User: The target is a MobA-like NTP transferase domain-containing protein from Bacillaceae.

Target sequence: MTGIFAVILASGQSTRMGTPKLLLPWKGISIIEHILSNTFLFPFEGVKVVVPDSNVPLKRIVSTFPCDPINNHYPELGMGYSLSLAIRSLPPDAQAALILLGDQPKLHSDDIQNICESFLQKFLTKNEKSIIQMKYRDGFVGHPTLFSSHFFRELASINGDKGGKDIIRNNRRFLSHCLSEYPYPKDIDTPEDYQRLMIEGD

Starting nanobody, numbered sequentially: QVQLQESGGGLVEAGGSLRLSCLGSGLIDSFDTVGWFRQAPGKEREFVASILLDEDFTNYADSVKGRFTISRDNAKNTVYLQMSSLKPEDTAVYYCAGNEEWSSFVWGQGTQVTVSS

Predicted structure:
């Protein structure tokens, strides 16, 4: 994955869950460890993990992986701020950022592999400005989302709670989809979401 | 975050038709994708249909393809599920769901559909 940095956004607040959701167990490890373990199956140029500064147990788990933790002192500012912190931390020769969410434990490693391969084919052939978004078997779109380095200045400038959505909408001519054979890997945000995760049948 | 509310469920005979509605508390096109899921007693929640709002791209589960149609009406801020040729195995609670890439999946409260033989 030469030139591709993985960026895991793990700074979300657990307000609706009432407990730190990324620390909850599933299949013998925490929710965040599923994303970390899947990410480290691949030779990314580097792995950035944006964590809330106040969540000491999460920071401890993240420190057991060979990643670069990015402390977010203002998690209340939303996902766009978290993303901007990670993008600002990238070395100037980074070629792409693959954006992953820390609360999607059902994300398949095949989808990580395929979106990165899709970028590498485009980059090696044309070095084009690219946004690649997953499109799942059930028609839902979302993360992982890959941004080529052409977008890093815009991503680094995001203020407040805006994510990459406005950048995607304003740059749709550069957007392509990586097709997944799997259903959308639903995020865990409520106790009901966690209960559904614990029920087998994925 | 936009809240979703389903309506239009009820009792219907096999072979009949029913239209479900999913109304947003705010602009529903703030989502990337809106879809319908269903859950029968003792079963897991399963995908039914979805619409990718920016492209008007629709997708269907094999079990409903050709019988169900998902659509939207931006003026009414509503996504519809038109169900035709209903079968007893379509009996379930139907949930509307919306996804925006940078936020959580949003679920409605569900509406009961019962198909009698």
């Amino acid at each position: 994955m030469t030139g591709i940095f993985a960026v895991i956004l793990a700074s979300g607040q657990s307000t609706r869950m009432g407990t730190p959701k990324l620390l909850l167990p599933w299949k013998g490890i925490s929710i965040i460890e599923h994303i970390l373990s899947n990410t480290f199956l691949f030779p990314f140029e580097g792995v950035k993990v944006v964590v809330p500064d106040s969540n000491v147990p999460l920071k401890r788990i993240v420190s057991t992986f060979p990643c670069d933790p990015i402390n977010n002192h203002y998690p209340e500012l939303g996902m766009g701020y978290s993303l901007s912190l990670a993008i600002r931390s990238l070395p100037p020769d980074a070629q792409a950022a693959l954006i992953l969410l820390g609360d999607q434990p059902k994300l398949h490693s095949d989808d990580i592999q395929n979106i990165c391969e899709s970028f590498l084919q485009k980059f090696l052939t044309k070095n084009e400005k690219s946004i690649i978004q997953m499109k799942y078997r059930d028609g839902f779109v979302g993360h992982p989302t890959l941004f080529s380095s052409h977008f890093f200045r815009e991503l680094a400038s995001i203020n407040g709670d805006k994510g990459g959505k406005d950048i995607i909408r304003n740059n749709r001519r550069f957007l392509s989809h990586c097709l997944s054979e799997y259903p959308y890997p639903k995020d865990i945000d409520t106790p009901e979401d966690y209960q559904r995760l614990m029920i087998e049948g994925d | 975050q936009v809240q979703l509310q389903e309506s239009g469920g009820g009792l219907v005979e096999a072979g009949g038709s029913l239209r479900l509605s999913c109304l947003g508390s705010g602009l529903i096109d703030s989502f990337d994708t809106v879809g319908w899921f269903r859950q029968a007693p003792g079963k897991e929640r399963e995908f039914v249909a979805s619409i990718l709002l920016d492209e008007d791209f629709t997708n269907y589960a094999d079990s409903v393809k050709g019988r169900f149609t998902i659509s939207r009406d931006n003026a009414k801020n509503t996504v519809y599920l038109q169900m035709s040729s209903l079968k007893p195995e379509d009996t379930a609670v139907y949930y509307c769901a919306g996804n925006e890439e940078w936020s959580s999946f949003v679920w409605g409260q569900g509406t009961q559909v019962t198909v009698s033989s």

All structures and binding effects here are computed, not measured.

The first step makes E101->A, S103->E and F105->M in the nanobody's CDR3. E101 hydrogen-bonds to the target's Q133, H143 and T145, S103 grazes D187, and F105 lies against F140, Y184 and K186. What happens?

Model: Predicted binding is essentially unchanged, so the start remains the running best. A101 keeps a backbone bond to target H143, E103 brushes K162, and M105 still covers F140 and Y184. The glutamate's lost hydrogen bonds may be dispensable, or offset by the other mutations.

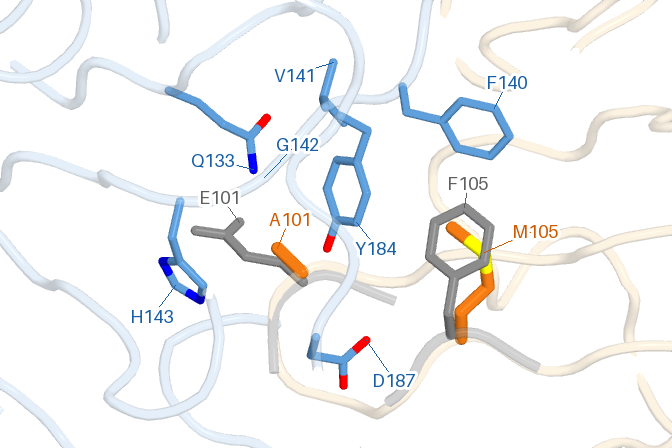
E101->A and F105->M near target H143 and Y184, with old side chains gray, new ones orange and target residues blue. Here and below, any dashes link polar atoms that lie close in one sampled model; the description keeps to bonds found in a majority of the models.

User: What about T33->P in CDR1? The threonine touches the target's F140 and hydrogen-bonds to the V141 backbone.

Model: It is predicted to impair binding severely, leaving no reliable placement of the nanobody. Proline cannot donate a hydrogen bond and restricts the backbone, and either could matter.

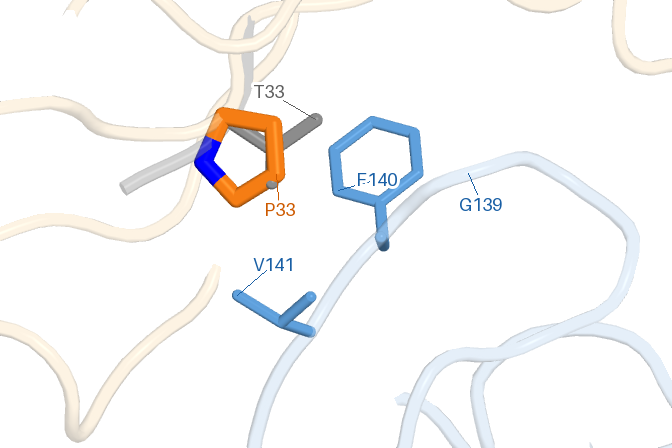
T33->P laid onto the earlier pose, beside target F140 and V141.

User: Next come N99->I, E100->D and S104->L in CDR3. N99 hydrogen-bonds to target V141 and Y184, E100 rests against K165, and S104 bonds to D187 and D189.

Model: This scores far below the running best, and its binding position is uncertain. Neither isoleucine nor leucine can make side-chain hydrogen bonds, but no single mutation can be blamed.

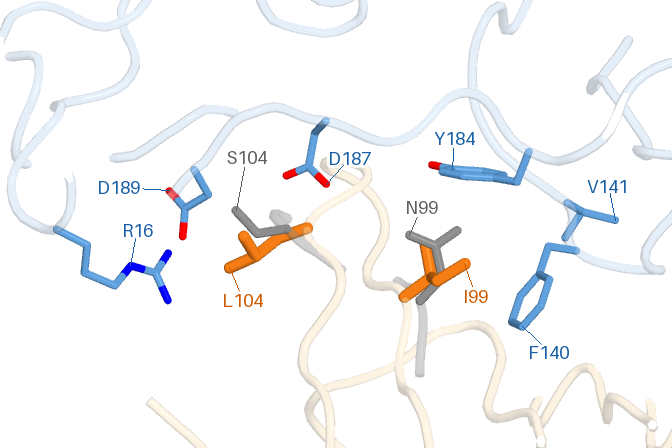
N99->I and S104->L with target Y184, D187 and D189.

User: And S30->H in CDR1, where the backbone bonds to target K165?

Model: It scores level with the running best and is not kept. Histidine retains that bond, probably because it does not depend on the side chain.

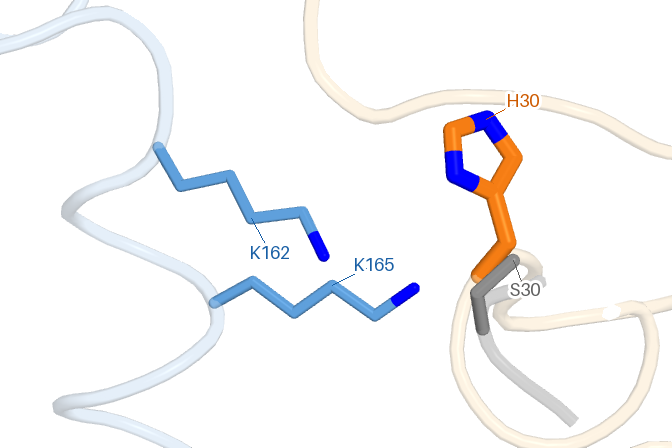
S30->H near target K162 and K165.

User: Suppose T33->I is paired with S103->L. T33 meets target F140 and V141, while S103 only skims D187.

Model: The pair is predicted to weaken binding greatly, and no dependable complex emerges. Isoleucine, like proline, lacks threonine's hydroxyl, which suggests that group matters, although L103 could also be responsible.

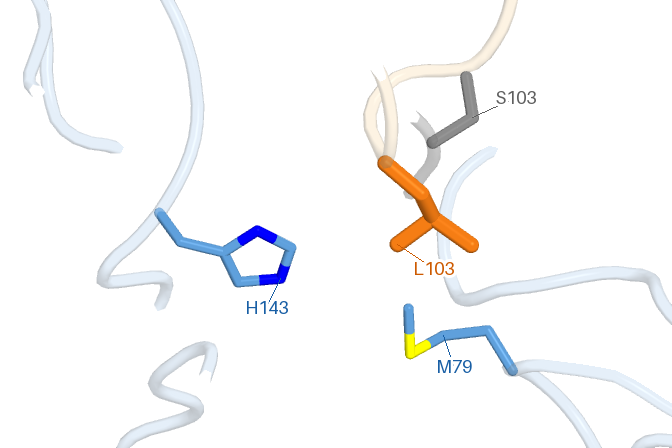
S103->L laid onto the earlier pose, near target M79 and H143.

User: How does D54->Y fare? This CDR2 aspartate forms salt bridges with target R169 and R172.

Model: It is predicted to improve binding and becomes the running best. Tyrosine lies against the target's R172, L175 and H177 and hydrogen-bonds to Q133 and H177. A broad ring with a polar tip apparently suits this partly nonpolar patch better than a small charge does.

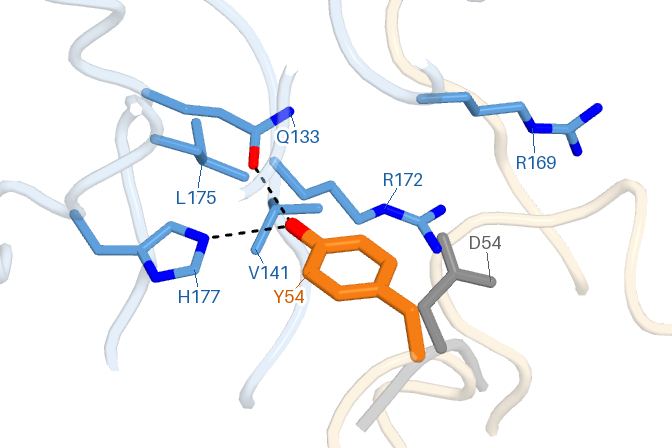
D54->Y among target R172, L175 and H177.

User: Now S30->D with E101->A. The S30 backbone bonds to target K165 and R169, and the E101 side chain to Q133 and T145.

Model: Together they score above the running best, and both carry forward. D30 keeps the backbone bonds, and A101 still fits against target G142 and H143. Aspartate may complement the nearby positive charges, and alanine may avoid the cost of burying an acid, but their contributions cannot be separated.

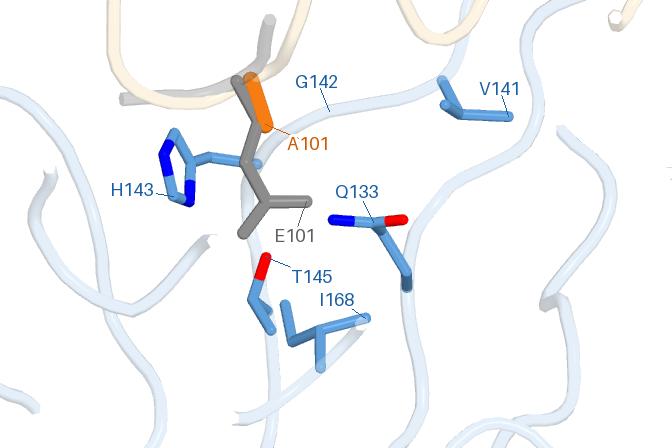
E101->A beside target Q133, H143 and T145.

User: What follows from F57->N in CDR2 plus N99->L and F105->M in CDR3? F57 leans on target K135, N99 on F140, and F105 on F140, Y184 and K186.

Model: The trio is predicted to strengthen binding and becomes the running best. N57 hydrogen-bonds to target K135, while L99 and M105 both contact F140 and Y184. Flexible nonpolar side chains plausibly fit these rings well, though the gain belongs to the set. The binder's D32 also gains a salt bridge to target R172.

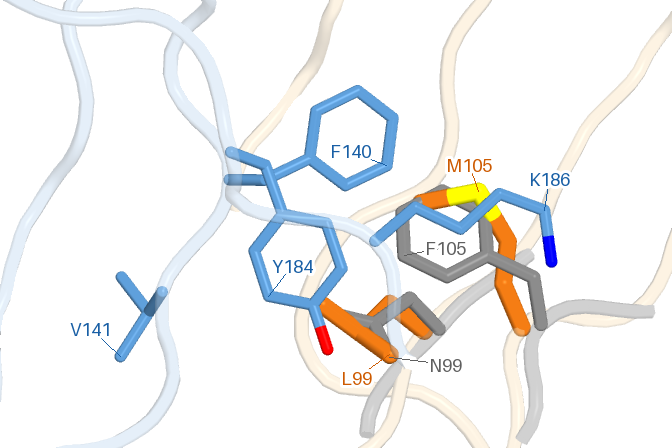
N99->L and F105->M against target F140 and Y184.

User: Consider S50->E, Y54->N and L99->I. S50 bonds to the target's D138 backbone, Y54 covers R172, L175 and H177, and L99 touches F140 and Y184.

Model: The variant scores far below the running best, without a trustworthy binding position. Possible causes include an acid placed near target D138, the missing tyrosine ring, and isoleucine branching close to the backbone.

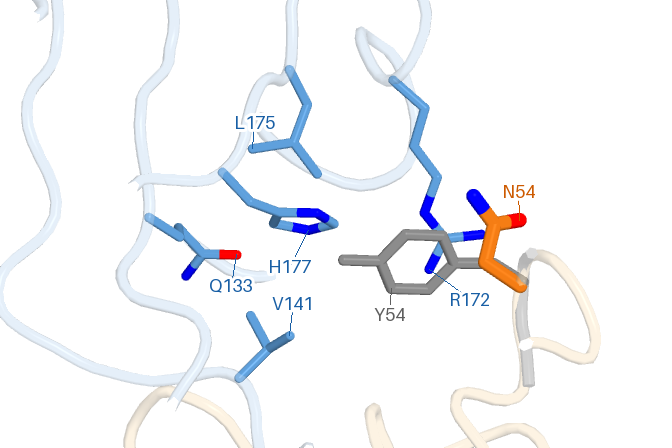
Y54->N laid onto the earlier pose, near target R172, L175 and H177.

User: What does S104->P do? The serine hydrogen-bonds to target D187 and D189.

Model: Predicted binding holds steady, and serine stays. Proline loses both bonds but rests against target D189, so those bonds seem replaceable.

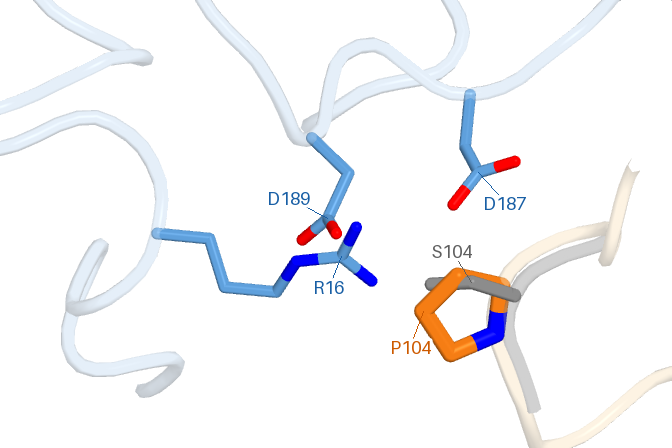
S104->P beside target D187 and D189.

User: Then I28->L, E55->D and E100->D? I28 has no lasting target contact, E55 grazes target H177, and E100 touches K165.

Model: They score about even with the running best and are dropped. L28 and D55 make no consistent contact. D100 gains a salt bridge to target K165, but the binder's D32 loses its bridges to R169 and R172, perhaps cancelling any benefit.

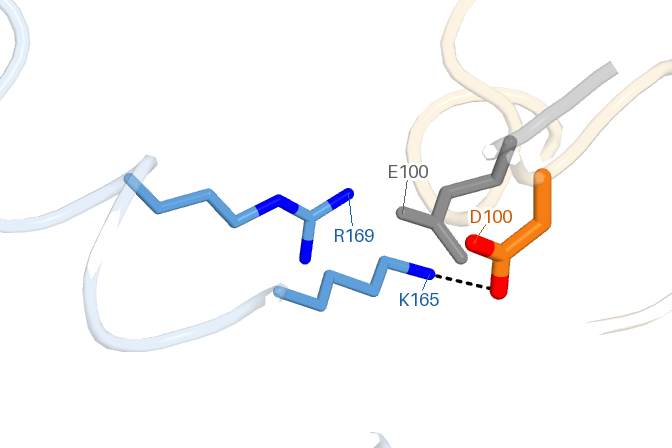
E100->D near target K165 and R169.

User: What about D32->Y with L99->Y? D32, in CDR1, pairs with target R169 and R172, and L99 sits against F140 and Y184.

Model: These are predicted to impair binding sharply, leaving the complex poorly defined. The charge pairing is no longer possible, and either large ring might crowd the interface.

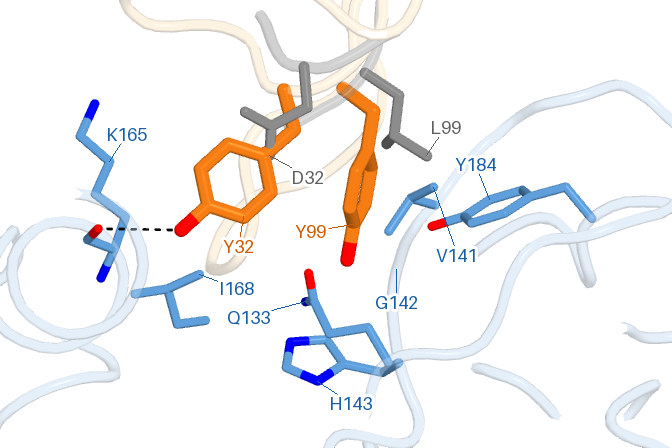
D32->Y and L99->Y with target V141, K165 and Y184.

User: Take D32->N with N57->L. D32 has those arginine salt bridges, and N57 hydrogen-bonds to target K135.

Model: The combination scores below the running best. N32 bonds to the target's V141 backbone instead, and L57 hardly reaches K135. Either lost polar interaction could contribute.

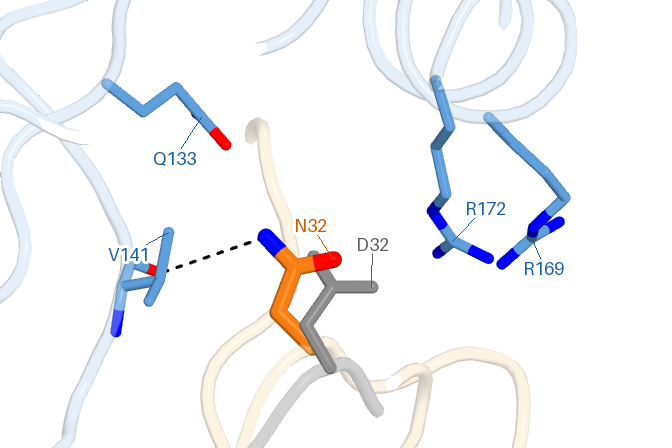
D32->N near target V141, R169 and R172.

User: How about D29->S and N59->F? The D29 backbone bonds to target R169, while N59, in CDR2, bonds to the R137 backbone and touches D138 and G139.

Model: Predicted binding barely shifts, so neither is adopted. S29 only brushes target R169, and F59 spreads over K135, D138 and G139. The added surface may compensate for the lost hydrogen bonds.

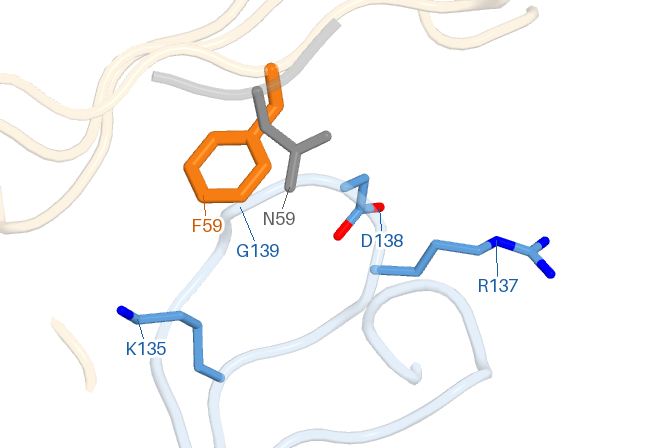
N59->F along target K135, R137, D138 and G139.

User: And D32->N alone, at the residue that pairs with target R169 and R172?

Model: It is predicted to weaken binding. N32 again bonds to the target's V141 backbone and forms no salt bridges. Because asparagine is nearly the same size as aspartate, the missing negative charge is the likely cause.

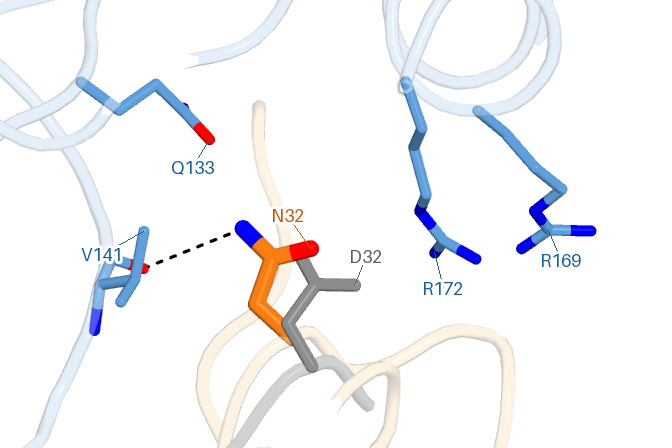
D32->N with target Q133, V141, R169 and R172.

User: What happens with Y54->D, L99->N and W102->F? Y54 covers target R172, L175 and H177, and L99 meets F140 and Y184. W102, in CDR3, fills a pocket that includes target M79, L83, I99, H143, F147 and I168.

Model: This scores far below the running best. D54 pairs with target R172 but leaves L175 and H177, and N99 hydrogen-bonds to V141 and Y184. F102 stays in the pocket and reaches target L9, but loses I99, I168 and other neighbors. The smaller ring may underfill the site, though the two reversions share any blame.

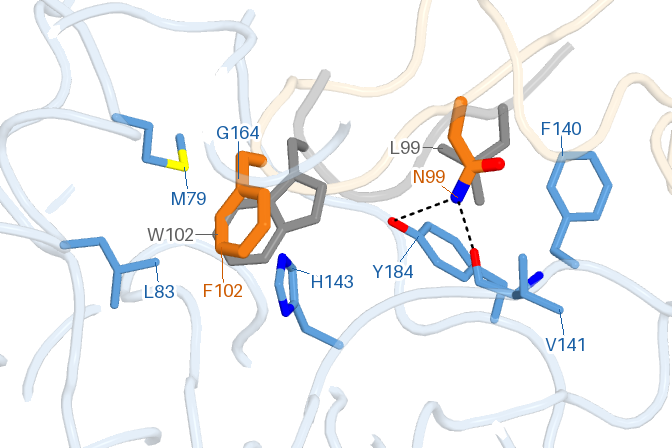
W102->F and L99->N with target M79, L83, F140 and Y184.

User: Which design is best overall?

Model: The one carrying S30->D, D54->Y, F57->N, N99->L, E101->A and F105->M. It scores far above the start, with a confidently predicted interface.

Its sequence: QVQLQESGGGLVEAGGSLRLSCLGSGLIDDFDTVGWFRQAPGKEREFVASILLYEDNTNYADSVKGRFTISRDNAKNTVYLQMSSLKPEDTAVYYCAGLEAWSSMVWGQGTQVTVSS

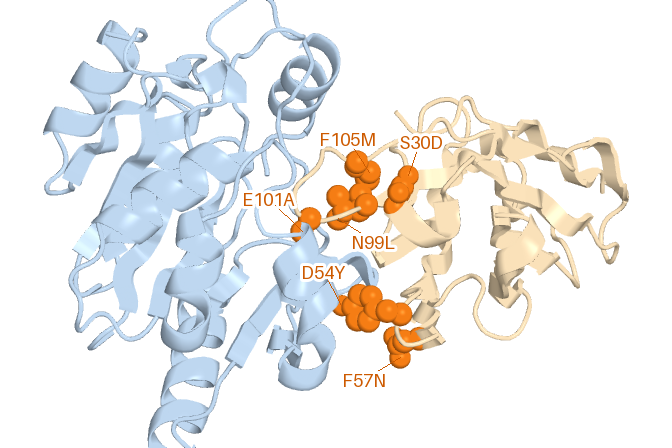
The final complex, with the target pale blue, the nanobody pale orange and changed side chains as orange spheres.

User: What does this target want from a binder?

Model: The predictions favor a large aromatic, W102, in the target's pocket around M79, L83 and F147, although that position is never varied alone. They favor nonpolar L99 and M105 against target F140 and Y184, with threonine at 33 bonding to the V141 backbone.

The clearest single-mutation evidence supports tyrosine at binder position 54, over target R172, L175 and H177, and a negative charge at 32, facing R169 and R172. Acidic D30, polar N57 and small A101 are supported only in combination, while positions 29, 59 and 104 appear tolerant.

The predictions argue against proline at binder position 33 and against neutralizing 32. Isoleucine at 33 or 99, tyrosine at 32 or 99, glutamate at 50 and a smaller ring at 102 also warrant caution, though each appears only alongside other mutations.